Side-chain preferences of a minibinder against a Siphonobacter response regulator

A phenylalanine on a target helix lay at the centre of the site, touched by two helices and a strand of the 66-residue starting minibinder. The target was a two-component system response regulator from Siphonobacter, or possibly one domain of it. All structures and binding outcomes here were computed, and none was measured in an assay.

Target sequence: MNETSILHILLADDDADDRFLVQEAFEEAGARVQWENVSTESELLHRLDTKQKLPDLLLLDWNLRPGGGPELLQYIRKHAHACFLPVIVMSTSSVPEDIKNAYRFGANSYIVKPSSYNDLVNTFKSLYEFWGQIVRLPPEQ

Starting binder: SREQLLRILEFAVEISKSEEIKFNPKAIVSQIARRGKFELSEEEKRELEEALAAMDKERLREVLSQ

In silico complex, binder last:
């Protein structure tokens, strides 16, 4: 039985209460995560522009202020270093145009944040299990 | 292995049945193609994208069994 190693997640969200809730839900889901946080678009872009090791994935709040999500995704996908970083958009919006825009600009998945905490924990459990497997795909034996 | 990949993609279909998690099929297949040594042809990539979009686990199995 292979245990998932610690997943390095960069969380981009301007609301400290939301960041705490997200991280608490992942912890309750049993996820083993190394968290890195940015609270503004400027901080995110600066982090990606450094030559530091990239995280395994980016959890991006769609309404990270200022700047808007579409331009930010476009920047990431054109970035020489970060262009292949898995990006998971989080939003309370289920509006089809918001989902389409996220995909158009290169998001790997889109999470409609559930209103209940238990649903949030279950959602993040599934997300952790899936992306943990993807980022850790082993060589064929 | 292709079997391991099949299990991962079947899981993606299962969790995408909920309203909370949506996957971008093209972006997911692109991530897979960059990782591991799966030797996926361009036709296989396209077929996987279509099967994921259709949430069709039987089709995923067919593509990866060949």
């Amino acid at each position: 039985m292979n245990e998932t190693s610690i997943l390095h997640i960069l969380l981009a969200d301007d609301d400290a209460d939301d960041r705490f809730l997200v991280q608490e839900a992942f912890e309750e889901a049993g996820a083993r995560v190394q968290w890195e946080n940015v609270s503004t678009e400027s901080e995110l872009l600066h982090r990606l522009d450094t030559k530091q090791k990239l995280p395994d994935l980016l959890l991006l709040d769609w309404n990270l202020r200022p700047g808007g999500g579409p331009e930010l995704l476009q920047y990431i996908r054109k970035h020489a270093h970060a262009c292949f970083l898995p990006v998971i958009v989080m939003s309370t919006s289920s509006v089809p145009e918001d989902i389409k825009n996220a995909y158009r600009f290169g998001a790997n998945s889109y999470i409609v944040k559930p209103s209940s905490y238990n649903d949030l924990v279950n959602t993040f459990k599934s997300l952790y299990e899936f992306w943990g497997q993807i980022v850790r795909l082993p060589p064929e034996q | 292995s292709r079997e391991q990949l099949l299990r991962i993609l079947e899981f993606a279909v299962e969790i995408s049945k909920s309203e909370e998690i949506k996957f971008n099929p093209k972006a997911i297949v692109s991530q897979i193609a960059r990782r591991g040594k799966f030797e996926l042809s361009e036709e296989e990539k396209r077929e996987l994208e279509e099967a994921l979009a259709a949430m069709d686990k039987e089709r995923l199995r067919e593509v990866l069994s060949q």

Binder helix 1 lay against target F130 and its neighbours, the binder strand and flanking residues paired with the target backbone from N108 to V112, and binder helix 2 covered target W131 and I134. Each mutant was compared with the parent sequence, the best design at that point. Residues below belong to the binder unless marked as the target's.

(1) The E20D+F23D mutant was predicted to bind far worse and was dropped. No reliable complex emerged. In the parent sequence, E20 had touched target P114, and F23 had rested against target S109 and F130. Replacing an aromatic ring with a charge there was probably costly, although neither swap was tested alone.

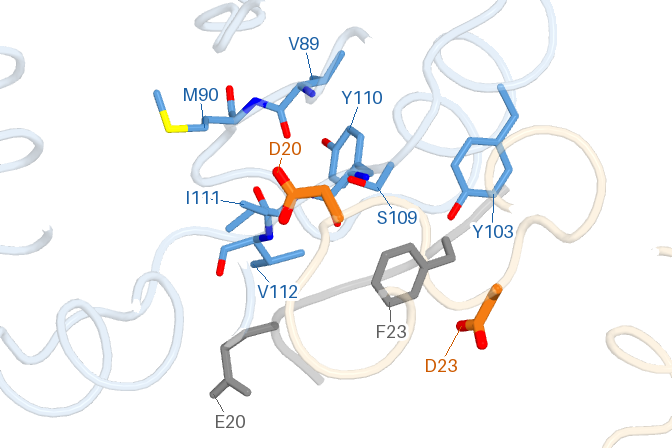
E20D+F23D laid onto the parent pose near target Y103, S109 and V112, with old side chains gray, new ones orange and target residues blue. Dashes in these pictures mark polar contacts in a single prediction; the discussion ignores those that don't recur across predictions.

(2) For Q4R+E20P+K22Q, the predicted strength of binding grew, and this became the parent sequence. P20 kept the backbone hydrogen bond to target V112 and added packing against it, Q22 gained a backbone bond to target S109, and R4 only grazed the surface. Nearby, E19 bonded to target T123 and I21 reached target I111. Proline may have steadied the loop entering the strand, but the three swaps shared the credit.

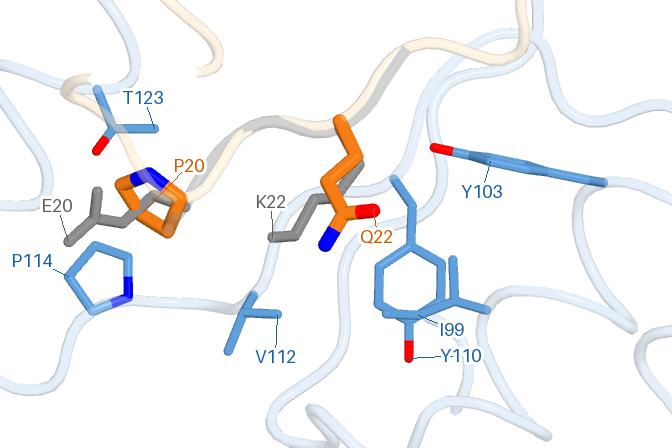
E20P+K22Q beside target Y103, Y110, V112 and P114.

(3) The computed change in binding for F11I was a decrease, so F11 stayed. Its ring in helix 1 had spanned target E129 and F130, whereas isoleucine reached only the latter, and I8 lost target Q133. The smaller side chain apparently covered too little of the target helix.

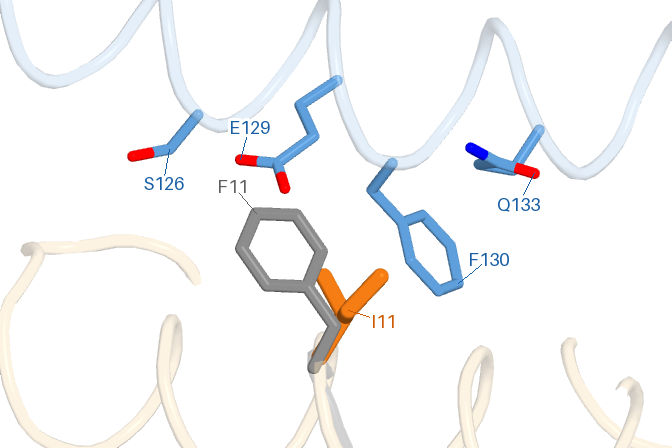
F11I beside target E129, F130 and Q133.

(4) The R4I+N24T mutant was predicted to bind far worse and could not be placed with confidence. R4 had been peripheral, but N24, just after the strand, had hydrogen-bonded to the backbone of target Y103 and A107. Loss of its amide was the likelier cause.

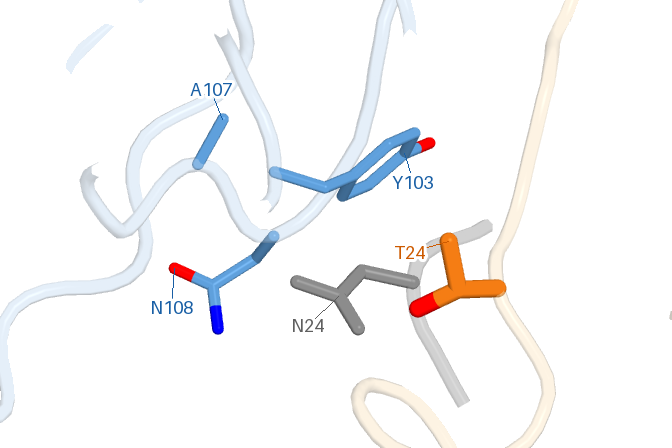
N24T beside target Y103, A107 and N108.

(5) For K37R, modelled binding persisted at about the same strength, and the parent sequence was kept. Lysine in this loop had touched target E140, while arginine merely brushed target P139 and Q141, suggesting that the original contact mattered little.

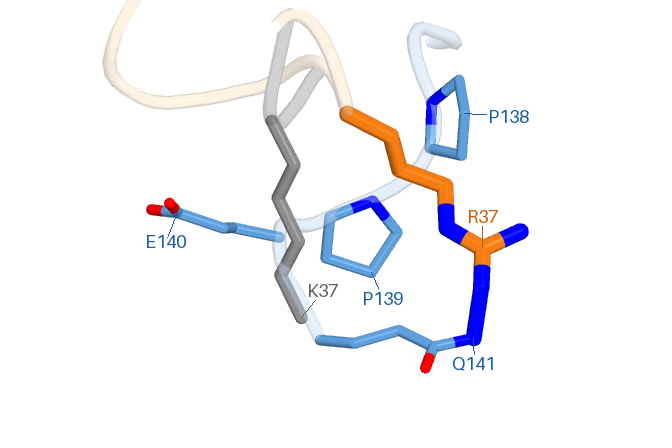
K37R beside target P139, E140 and Q141.

(6) A12I brought a large decrease in predicted binding and was discarded. Both residues met target F130 from helix 1. Elsewhere, Q22 gained contact with target I99, but the bonds from E19 to target T123 and from Q22 to target S109 disappeared. The added bulk probably shifted the binder on its site.

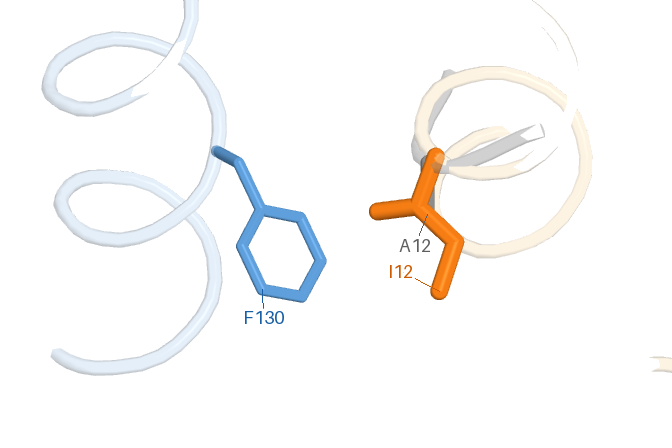
A12I beside target F130.

(7) The I21F+A27H mutant was expected to bind far worse, with no dependable binding geometry. I21 on the strand had fitted among target I111, T123 and L127, and A27 in helix 2 had sat against target N108. Either new ring could have crowded a close fit.

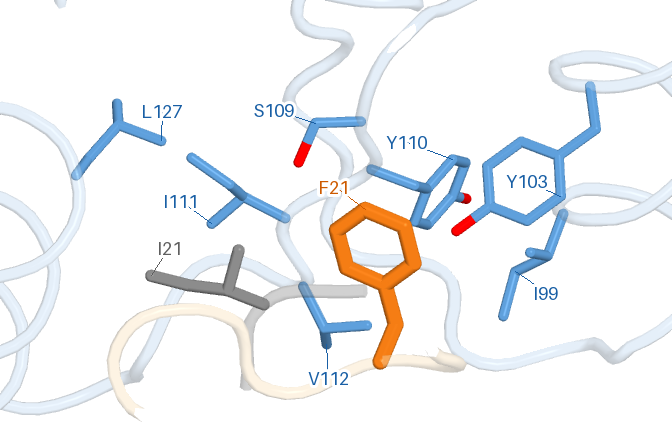
I21F laid onto the parent pose near target I111 and L127.

(8) For A27L+R35K+K37W, computed binding strength shrank sharply. L27 added contact with target G106, and W37 traded target E140 for target L137 and P138. However, K35 touched only target L137, giving up the arginine's hold on target I134 and V135, and I8 also lost target I134. Uncovering this hydrophobic patch may have outweighed the new contacts.

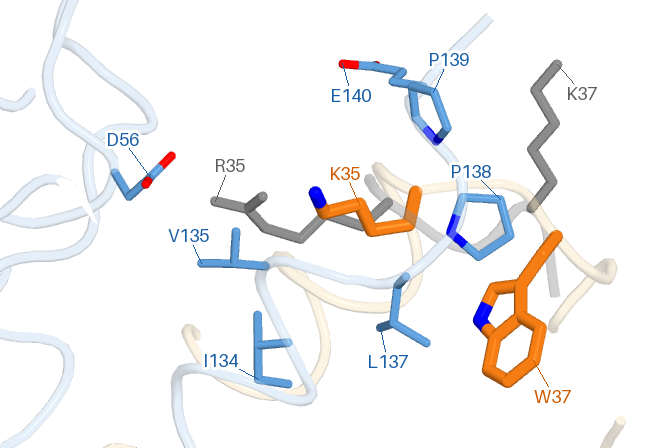
R35K+K37W beside target I134, V135, L137 and P138.

(9) The predicted effect of I8F+N24Y+R34I was a large loss of binding, and no credible complex remained. I8 had contacted target F130, Q133, I134 and L137, and R34 had leaned on target F84. Removal of the N24 amide was again a plausible cause, though it could not be separated from the other swaps.

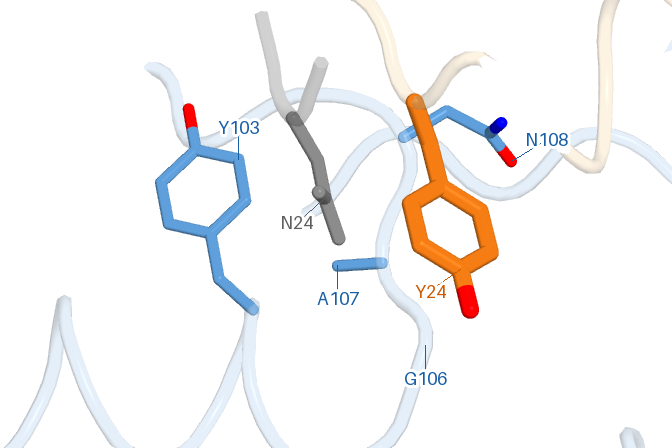
N24Y beside target Y103, A107 and N108.

(10) The K37E mutant was predicted to bind about as well and was not adopted. Glutamate lost the contact with target E140 and found no lasting replacement. Tolerance of either charge suggested that this loop position contributed little.

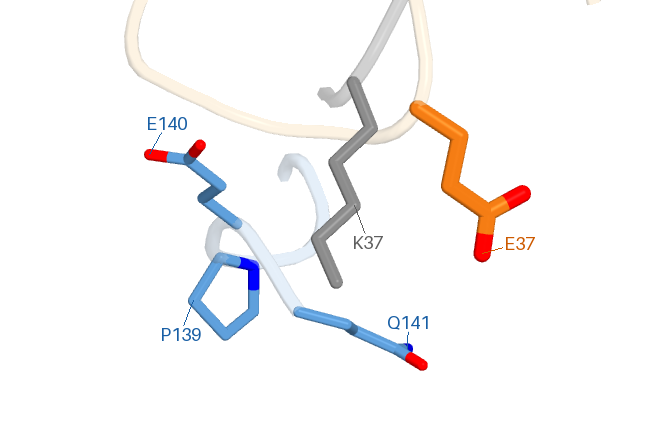
K37E beside target P139, E140 and Q141.

(11) For R4E+P20E, the modelled strength of binding shrank. E4 made no stable contact, and E20 kept its backbone bond to target V112 but lacked the proline's packing on target V112 and P114. The contacts of E19 with target T123 and I21 with target I111 also lapsed. This supported a role for proline, although the charge reversal at position 4 may have contributed.

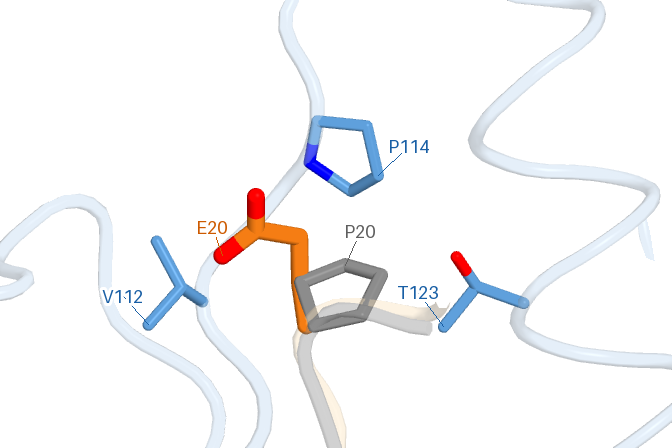
P20E beside target V112, P114 and T123.

(12) I21M+I32L produced a large decrease in computed binding. M21 kept target I111 and L127 but exchanged target T123 for S126, while L32 still touched target I134. Losses appeared elsewhere, between I8 and target I134, F23 and target S109, and F38 and target L137. Side-chain shape therefore seemed to matter even when hydrophobicity was conserved.

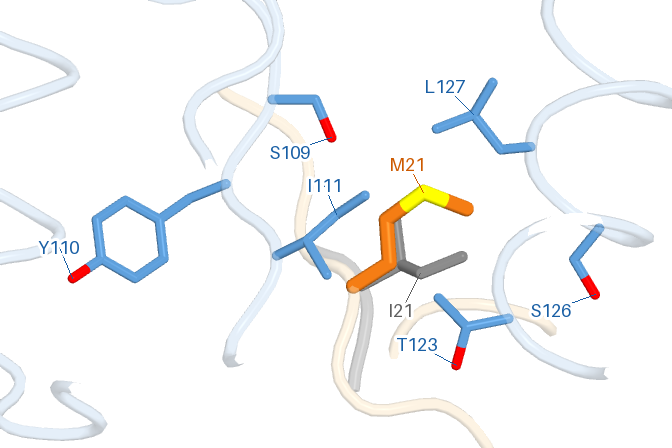
I21M beside target I111, T123, S126 and L127.

(13) The I8L mutant was predicted to bind better and became the parent sequence. Leucine in helix 1 kept target Q133, I134 and L137 but released target F130. E19 engaged target T123 more closely and I28 reached target N108, while F38 left target L137. The different branching may have let the helices settle more favorably.

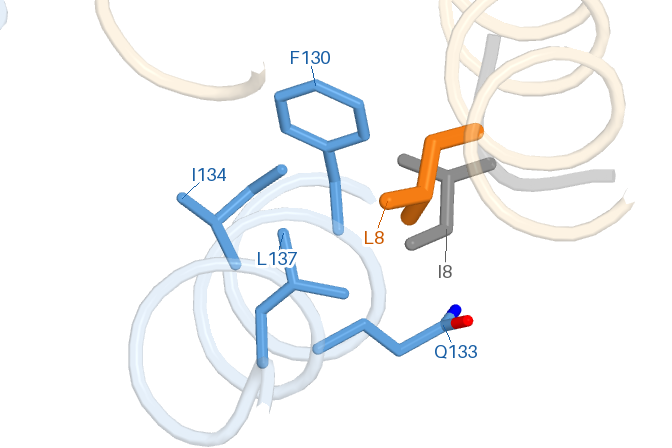
I8L beside target F130, Q133, I134 and L137.

(14) For F23L+R35H, expected binding strength fell steeply. L23 still met target F130 but lost target S109, and H35 kept target L137 while losing target I134 and V135. The latter loss echoed R35K and pointed to a need for arginine's reach, though the smaller residue at position 23 could also have been responsible.

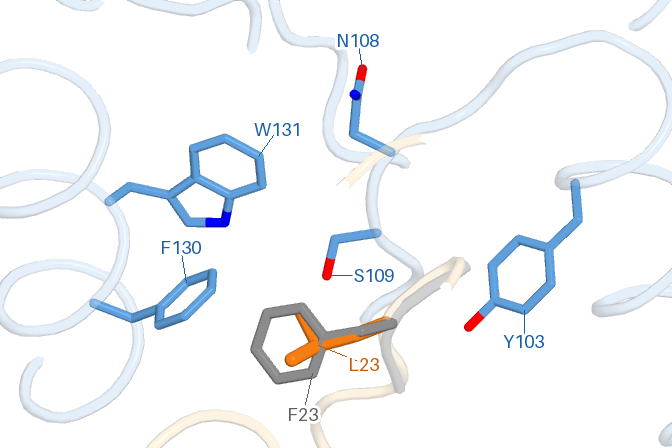
F23L beside target Y103, S109 and F130.

(15) The modelled change in binding for I32L+G36V was a decrease. G36, at the end of helix 2, had formed a backbone hydrogen bond with target E140, whereas valine only skimmed target L137, perhaps because it could not adopt glycine's backbone shape. L32 retained target I134, but position 8 lost that contact, as in the earlier mutant carrying I32L.

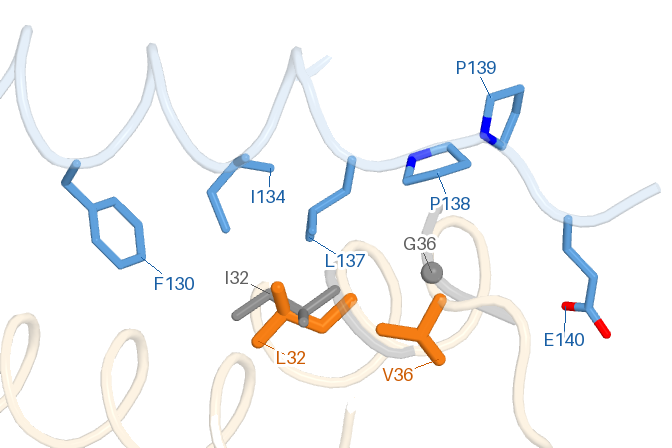
I32L+G36V beside target I134, L137 and E140.

(16) The N24V+R35I mutant was predicted to bind far worse and gave no trustworthy placement. Valine could not supply the asparagine's side-chain bonds to the backbone of target Y103 and A107, and isoleucine probably lacked the length to span target I134, V135 and L137. Either loss might have sufficed.

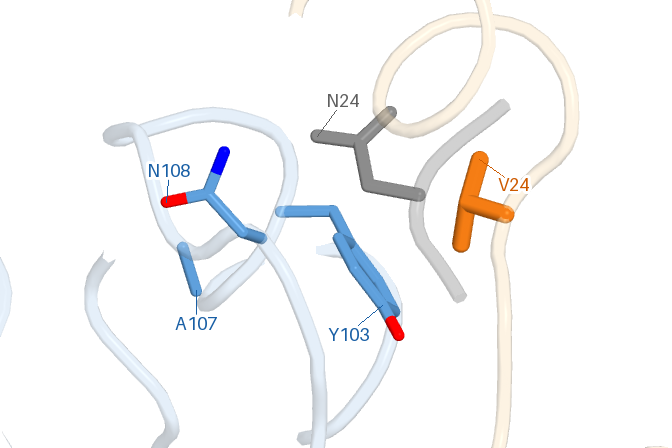
N24V beside target Y103, A107 and N108.

(17) For E19T+I28T, the computed strength of binding grew, and both swaps entered the parent sequence. T19 in the loop gave up the hydrogen bonds to target T123 and touched it only lightly. T28 in helix 2 withdrew from target F130 and W131 and just grazed target N108. These thinner contacts did not explain the gain.

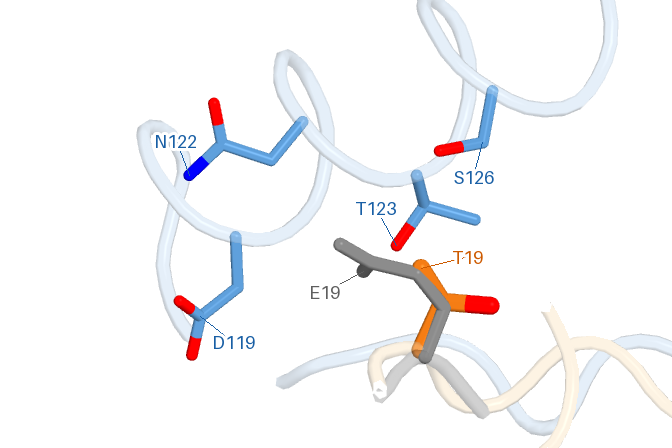
E19T beside target N122, T123 and S126.

(18) I15M+R34V gave a large decrease in predicted binding and was dropped. M15 in helix 1 touched target S126 and F130, as isoleucine had, but V34 no longer reached target F84, and G36 and F38 both lost target E140. Weaker anchoring of helix 2 was a possible cause, although a poor methionine fit could not be excluded.

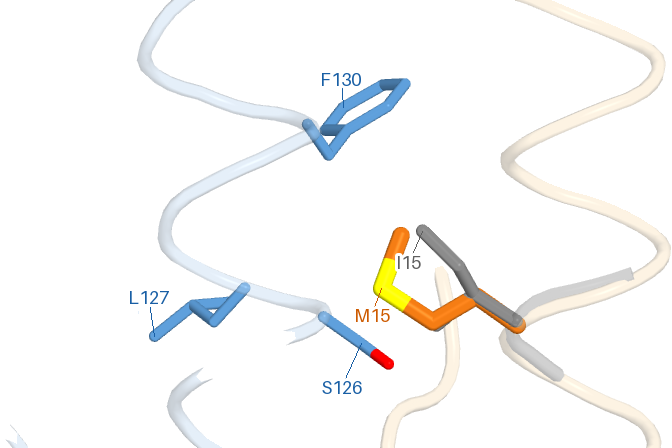
I15M beside target S126, L127 and F130.

The best design was mutant 17, which carried Q4R+I8L+E19T+E20P+K22Q+I28T relative to the start. It was predicted to bind far better than the starting binder, and its interface was modelled with confidence.

Final binder: SRERLLRLLEFAVEISKSTPIQFNPKATVSQIARRGKFELSEEEKRELEEALAAMDKERLREVLSQ

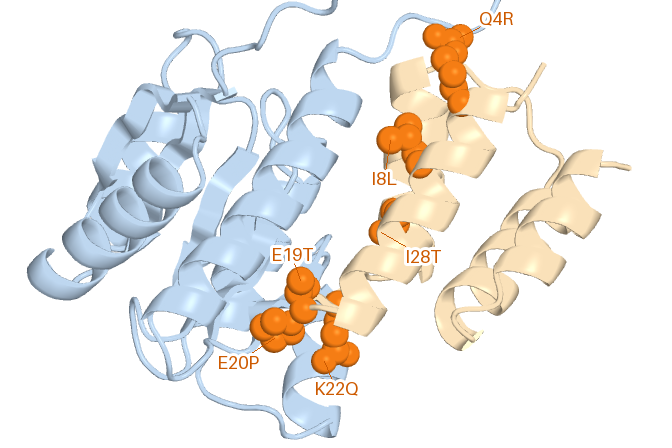
The final complex, with the target pale blue, the binder pale orange and side chains that differ from the start shown as orange spheres.

Overall, the predictions favored a binder that paired with the target strand and fitted closely around the hydrophobic face of the neighbouring helix. Along the strand, this meant proline at position 20 against target V112 and P114, isoleucine at 21 against target I111 and L127, phenylalanine at 23 against target F130, and asparagine at 24 bonding to the target backbone. In helix 1, single swaps gave the clearest evidence, favoring leucine at 8, an aromatic ring at 11 and a small residue at 12, with I15 retained alongside them. In helix 2, the favored design kept I32 and R35 on target I134, R34 on target F84, and G36 bonded to target E140.

Position 37 accepted either charge, and threonines at 19 and 28 were favored as a pair. The predictions argued against added bulk at 12, 21 or 27, a charged or smaller residue at 23, any tested replacement of N24, and shorter side chains at 34 or 35. Apart from position 12, these warnings rested on combined swaps and remained inferences about the individual residues.